Designing a minibinder for the Cellvibrionales DjlA N-terminal domain protein

The target is the co-chaperone DjlA N-terminal domain-containing protein from a Cellvibrionales bacterium.

Target sequence: MFDKLAQLFSATKTPTETDEKKLSQLAATALLIELCRADNNVDEVEIAEVISIAQSTFGLSEQEAQVLLKEAEQKNNEATSLFEFTEIINSQFDKAAKYQLIKNIWQVAYADKKIDQHEDHLIRKVADLIYVGHGDFIRAKHEILAEQE

Starting binder sequence: SSEEEEEVLREFRAYIGLLAELEREVREDGEDTPPARRFIRRLRRGFLKEYIREMREIRREEASQ

Backbone model:
Amino acid sequence: MFDKLAQLFSATKTPTETDEKKLSQLAATALLIELCRADNNVDEVEIAEVISIAQSTFGLSEQEAQVLLKEAEQKNNEATSLFEFTEIINSQFDKAAKYQLIKNIWQVAYADKKIDQHEDHLIRKVADLIYVGHGDFIRAKHEILAEQE
Amino acid sequence: SSEEEEEVLREFRAYIGLLAELEREVREDGEDTPPARRFIRRLRRGFLKEYIREMREIRREEASQ
């Protein structure tokens, strides 16, 4: 599902090794904060698995992971991302990659087989953020709808 | 592998970042309603479940080697 985006992220600017390690730790921090703040329906087993994977993937100590989790709990429900991904997508992604990104959002949205006009409007806002035209937006929607039938 | 895990994490970050930008947009446009918040949470949960599923698959494959 996500393989095409992985190729596109490899084309981003290459900082030094120290900068990359620091960016990876900040990304893990941002993800943990987002998970703890954003989804009350994520159960504790799923959160623990993400934390365990982040520890093994980024070399976080148990103490570092606990500090990040505590900080996420203290930030409550304020929606703040440590990273601006729209700028990266618009500067590094071509039209086909942006199309696939919108198509993947439709695929997740249709997982419960339910999309109303209000939800369609919200996905259009994402398409506008990354400059996906109306024709591609509609085509991506219909491709996913046809797969669900 | 560690490379596969990094790629999956990068993809997950892209979707979470876009959803955070969407949240900012709906607040700025005066559209930050309970239905909008519920939908964005649903998308985040969907991408989180995909992330966990893919990470579990990678770990199972590595454990069998």

Every structure and binding outcome here is a computed prediction, and none has been measured.

1. Is predicted binding preserved, improved or reduced by L to M at position 9, R to A at 13 and E to R at 21? Improved. All three lie in the binder's first helix. L9 meets target F58, while the longer M9 also reaches I53 and A54. A13 gives up most of the old contact with target F85. E21 sat near the like-charged target E84, whereas R21 rests against L129. Fuller hydrophobic contact and relief of repulsion may both help. This becomes the working design.

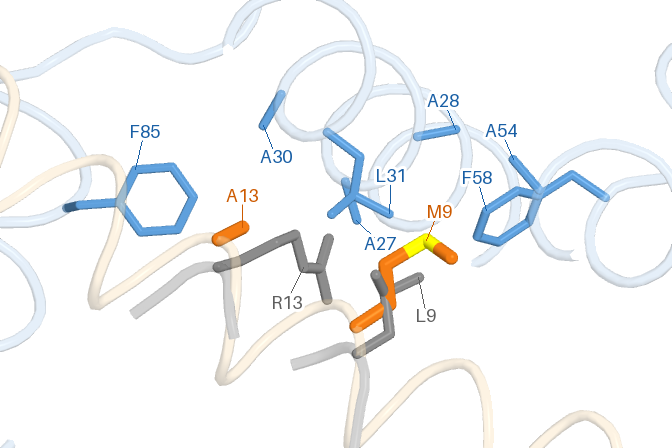
L to M at 9 and R to A at 13 near target A54, F58 and F85, with old side chains gray, new ones orange and target residues blue. Here and below, any dashes link polar atoms that lie close in one sampled model; the text goes by what most predictions agree on, which may be fewer bonds.

2. Does the design with A to R at position 20, L to F at 22 and R to K at 24 lose predicted affinity? Yes, a great deal. R20 trades a contact with target L82 for L31 and a salt bridge to E34. F22 keeps leucine's partners, target L122, K125 and V126, and K24 loses a faint touch on F83. Binder Y15 also leaves target I105. The larger side chains may fit poorly despite the new salt bridge.

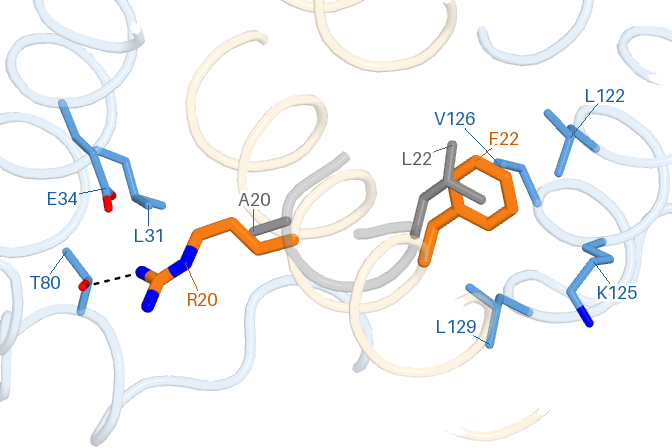
L to F at 22 and A to R at 20, with target L31, E34, L122, K125 and V126.

3. Should I prioritize R to I at position 10, L to E at 22 and R to W at 42? No, predicted binding falls sharply, and the binder cannot be placed reliably. R10 had no lasting contact, but L22 lay against target L122 and V126, an unwelcoming site for a charge. R42, in the second helix, formed salt bridges with target D112 and E119, which tryptophan cannot do. Either loss could matter.

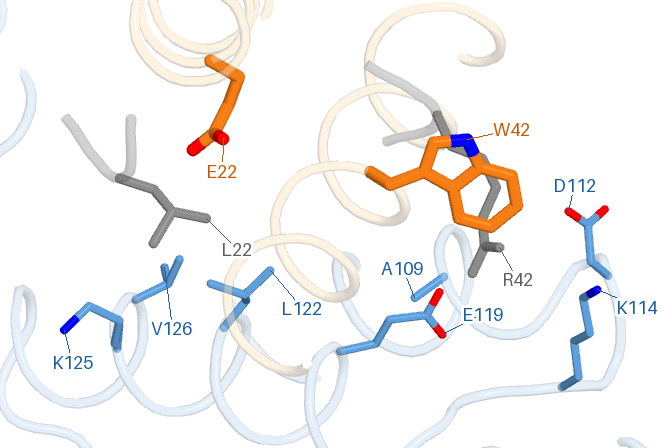
R to W at 42 and L to E at 22, laid onto the earlier pose beside target D112, E119, L122 and V126.

4. Is complex formation predicted to be favored or disfavored by E to I at position 6, M to F at 9 and Y to L at 15? Favored. F9 keeps target F58 and exchanges I53 and A54 for L8, T29 and L32, largely nonpolar surroundings that plausibly suit a ring. L15 retains target L101, N104 and I105 without tyrosine's hydrogen bond to N104. I6 only grazes target Q25 and F58, where E6 leaned on T57 and F58. All three edits enter the working design.

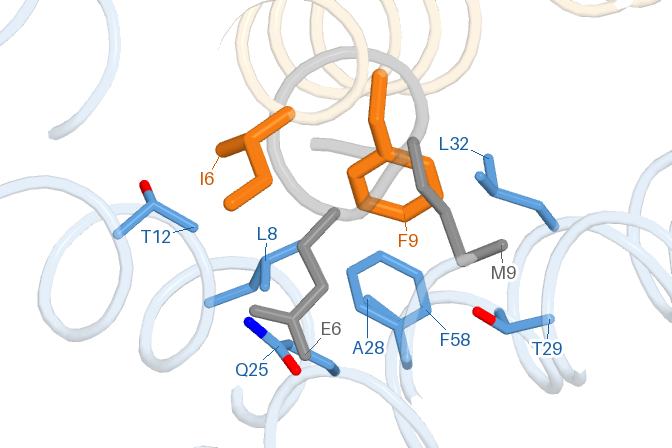
M to F at 9 and E to I at 6, with target L8, Q25, T29, L32 and F58.

5. True or false: E to V at position 5, I to M at 16 and G to V at 46 would boost predicted affinity. False, it drops steeply. V5 and V46 firm up marginal contacts with target T57 and V108, respectively, while M16 keeps L35 but loses L32. Binder A14 also loses target F93. A side chain in place of G46 might hold the second helix away from the target, though that edit is not isolated.

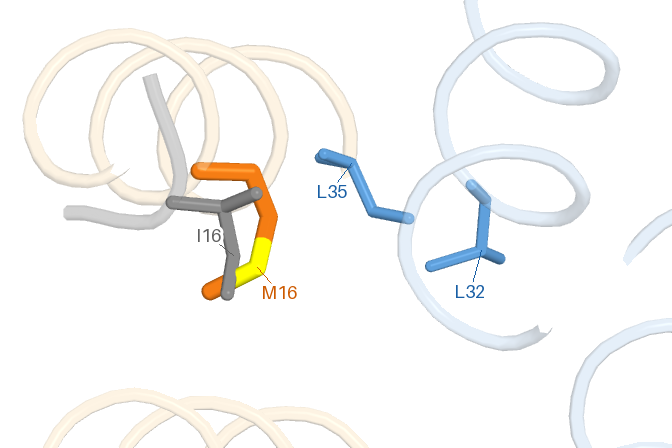
I to M at 16, with target L32 and L35.

6. How do L to R at position 48 and K to R at 49 alter modelled recognition of the target? Recognition improves. Both old side chains in this second-helix pair simply rested against target E46, and both arginines form salt bridges with it. R48 also lies along target I47 and V50, and binder F12 gains V50, although binder R45 loses its own bridge to E46. Arginine's long stem and charged tip seem suited to an acid beside nonpolar residues. The working design takes both edits.

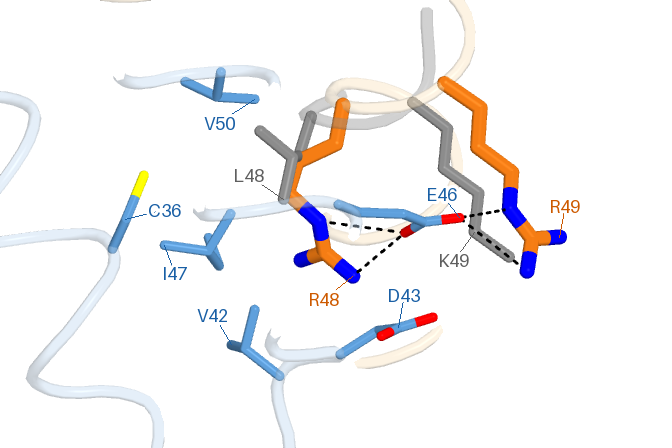
L to R at 48 and K to R at 49, with target E46, I47 and V50.

7. Is predicted binding preserved, improved or reduced by F to L at position 9, V to L at 26 and R to K at 59? Reduced. In the working design, F9 spans target A28, L32, A54 and F58, but L9 reaches only A28 and L32. K59 keeps a hydrogen bond to target S56 and loses those to T57 and the I53 backbone. L26 sits more firmly on target L122 and K125, yet binder D29 loses its salt bridge to K125. These losses apparently outweigh the gain.

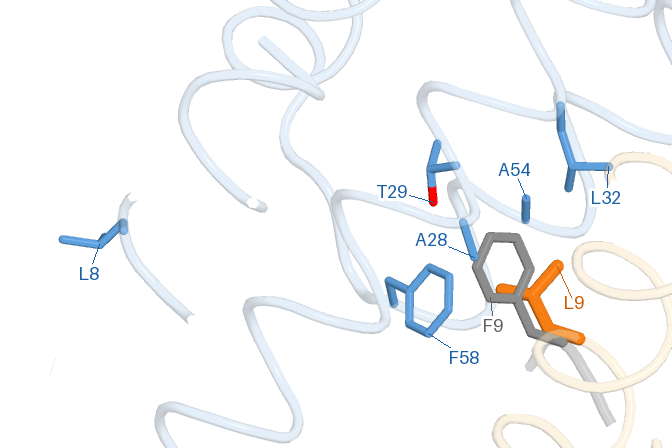
F to L at 9, with target A28, L32, A54 and F58.

8. Does the design with E to N at position 3, L to F at 15 and F to L at 39 lose predicted affinity? Yes, heavily. Position 3 holds no stable contact either way, and F15 keeps target L101 and I105. F39 lay against target A109, E119, L122 and I123, whereas L39 misses A109 and I123. An underfilled site is a likely cause, though extra bulk at 15 may contribute, since neighboring binder A14 loses L101.

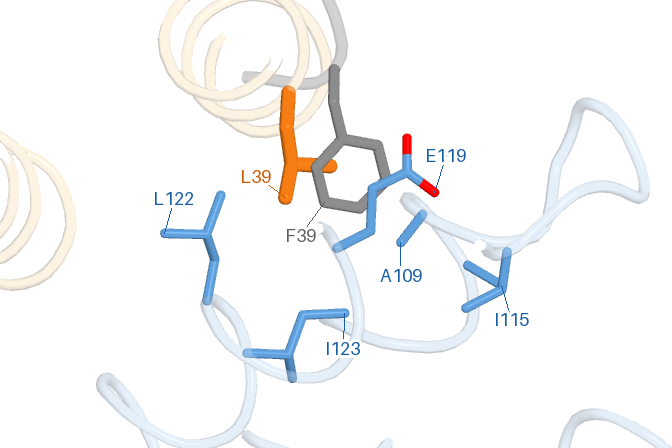
F to L at 39, with target A109, E119, L122 and I123.

9. Should I prioritize E to Y at position 3, L to V at 22 and R to Y at 59? No, predicted binding is far weaker. The shorter V22 keeps target K125 and V126 but loses L122. Y59 leans on target T57 and F58 in place of arginine's hydrogen bonds, and Y3 brushes T14 where glutamate held nothing. The binder also shifts, with its F9 leaving target F58, so blame is hard to assign.

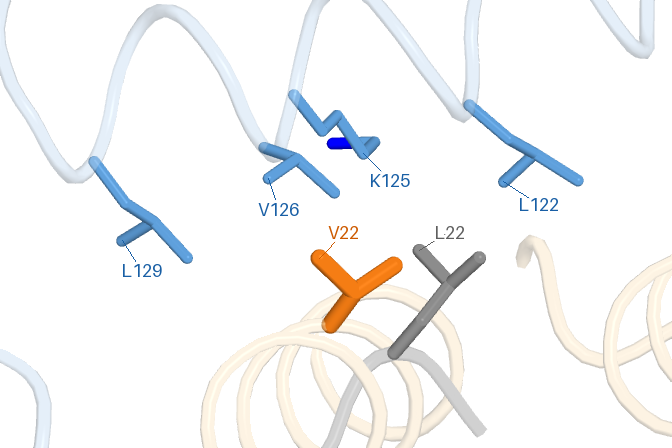
L to V at 22, with target L122, K125 and V126.

10. Is complex formation predicted to be favored or disfavored by V to R at position 26 and R to D at 48? Strongly disfavored, with no dependable binding arrangement. V26 lay at the edge of target L122 and K125, so arginine would bring like charges together. D48 would do the same at target E46, while giving up a salt bridge and the reach to I47 and V50. Repulsion is a reasonable inference at both sites.

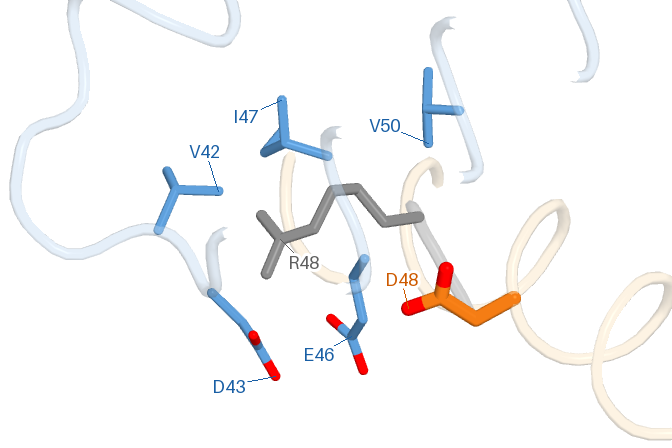
R to D at 48, laid onto the earlier pose beside target E46, I47 and V50.

11. True or false: E to W at position 25, F to W at 47 and R to N at 56 would boost predicted affinity. False, it falls a long way. W47 keeps target I105 and V108 and adds a hydrogen bond to the N104 backbone. However, W25 loses the contact with target L129, and N56 turns a salt bridge with E49 into a hydrogen bond. Binder F12 and R48 lose target V50 and I47, respectively, perhaps because the larger ring disturbs the fit.

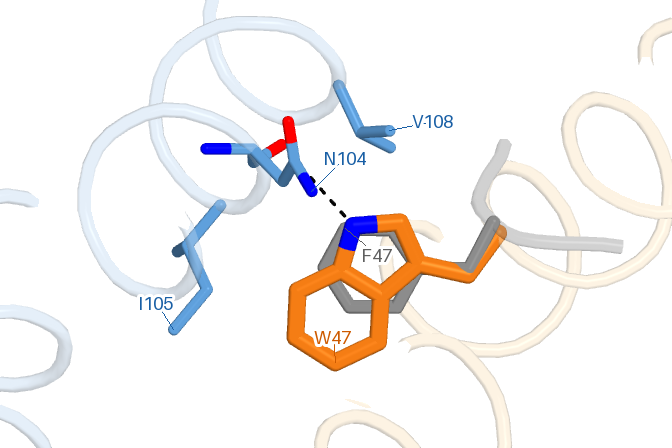
F to W at 47, with target N104, I105 and V108.

12. How do A to W at position 13, G to L at 46 and I to H at 52 alter modelled recognition? It worsens greatly, and the model finds no trustworthy placement. A13 and G46 sat just within reach of target F85 and V108, respectively, and may leave no room for bulk, which would also fit design 5. Histidine puts a polar ring where I52 covered target E49, V50 and I53.

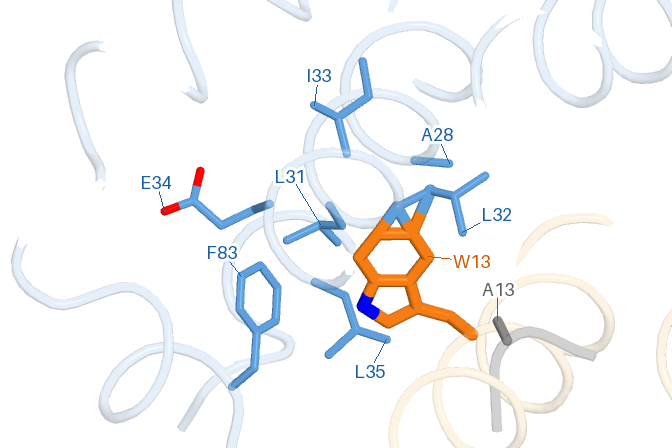
A to W at 13, with target A28, L31, L32, L35 and F83.

13. Is predicted binding preserved, improved or reduced by F to A at position 12 and A to V at 14? Reduced. F12 bridged target L32 and V50, and alanine holds neither. V14 keeps the same partners as A14, target I89, F93 and L101. The missing ring is the more evident explanation, though crowding by valine cannot be excluded.

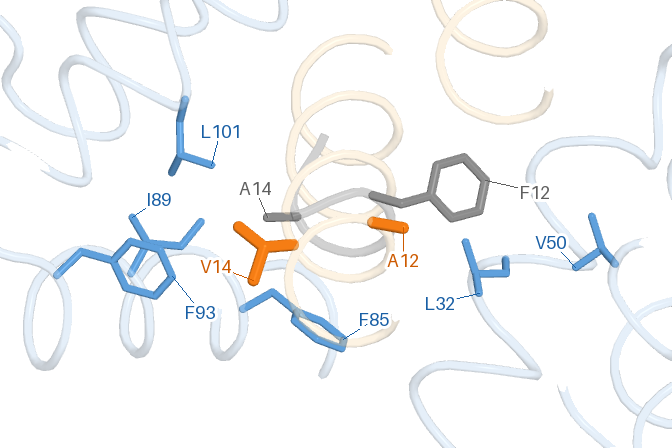
A to V at 14 and F to A at 12, with target L32, V50, I89, F93 and L101.

14. Does the design with L to K at position 15, R to E at 24 and Y to F at 51 lose predicted affinity? Yes, by a wide margin. K15 gains a hydrogen bond to target N104 but loses I105 and brings a charge beside L101. E24 weakens the contact with target A79, while F51 retains V50 and I53. Together with design 4, this suggests that nonpolar fit at 15 matters more than bonding to N104.

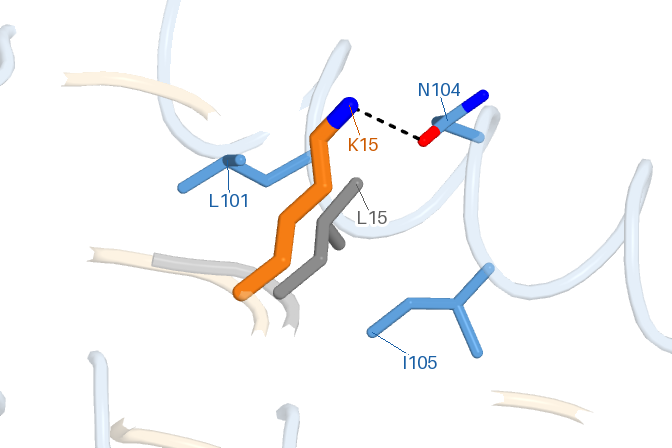
L to K at 15, with target L101, N104 and I105.

15. Should I prioritize I to V at position 16 and R to Q at 41? There is no particular reason to, as predicted binding is about unchanged. V16 loses isoleucine's contacts with target L32 and L35, and Q41 skims D39 where arginine had no regular partner. Those contacts at 16 appear dispensable, so losing L32 there is unlikely by itself to explain design 5. The working design stays as it is.

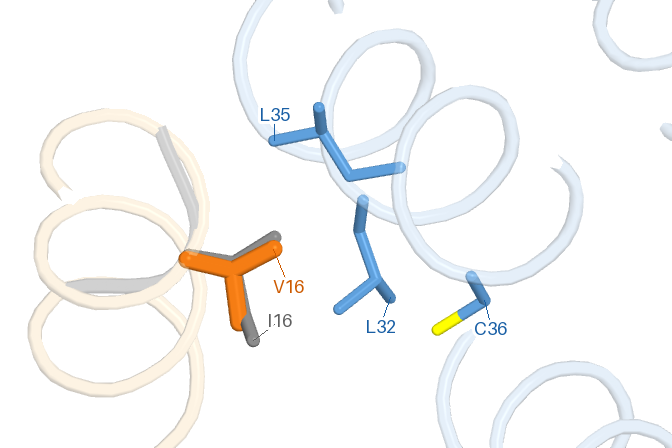
I to V at 16, with target L32, L35 and C36.

16. Is complex formation predicted to be favored or disfavored by F to L at position 9, R to E at 24 and R to Q at 48? Disfavored. L9 holds only target F58, losing A28, L32 and A54. Neutral Q48 keeps target V50 but loses I47 and the salt bridge to E46, while E24 still meets A79. As in design 7, leucine seems too small to span the site at 9, though the lost charge may matter too.

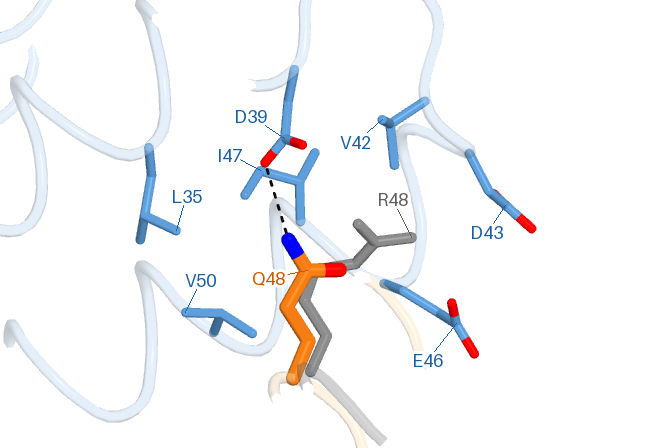
R to Q at 48, with target E46, I47 and V50.

The best overall is design 6, predicted to bind far better than the start. It carries I6, F9, A13, L15, R21, R48 and R49.

Final binder sequence: SSEEEIEVFREFAALIGLLARLEREVREDGEDTPPARRFIRRLRRGFRREYIREMREIRREEASQ

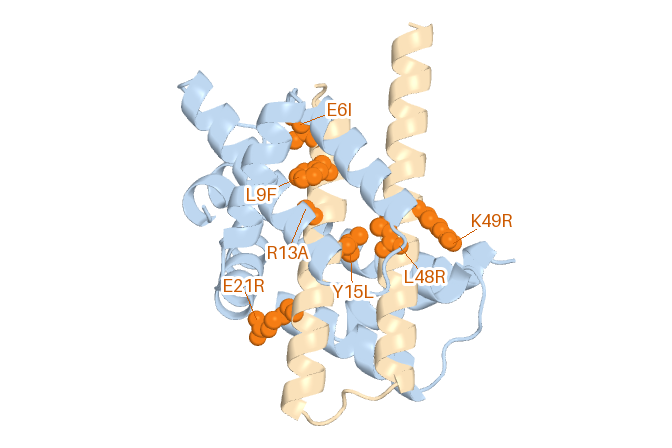
The final complex, with the target pale blue, the binder pale orange and side chains that differ from the start as orange spheres.

The predictions favor a hydrophobic core with complementary charges around it, though grouped edits leave each position's share uncertain. On the binder's first helix, they favor phenylalanine at 9 against target A28, L32, A54 and F58, and at 12 against L32 and V50. Leucine suits 15, against L101 and I105, and 22, against L122 and V126. On the second helix, F39 covers target A109, L122 and I123, F47 covers I105 and V108, and I52 covers V50 and I53.

Arginine is favored at binder 48 and 49 for target E46, at 42 for E119, at 56 for E49, and at 59 for hydrogen bonds around S56 and T57. Binder D29 and E31 supply acids for target K125.

The predictions argue against bulk at 13 and 46, smaller side chains at 9, 12 and 39, replacing leucine at 15 or 22, and placing like charges near target E46 or K125.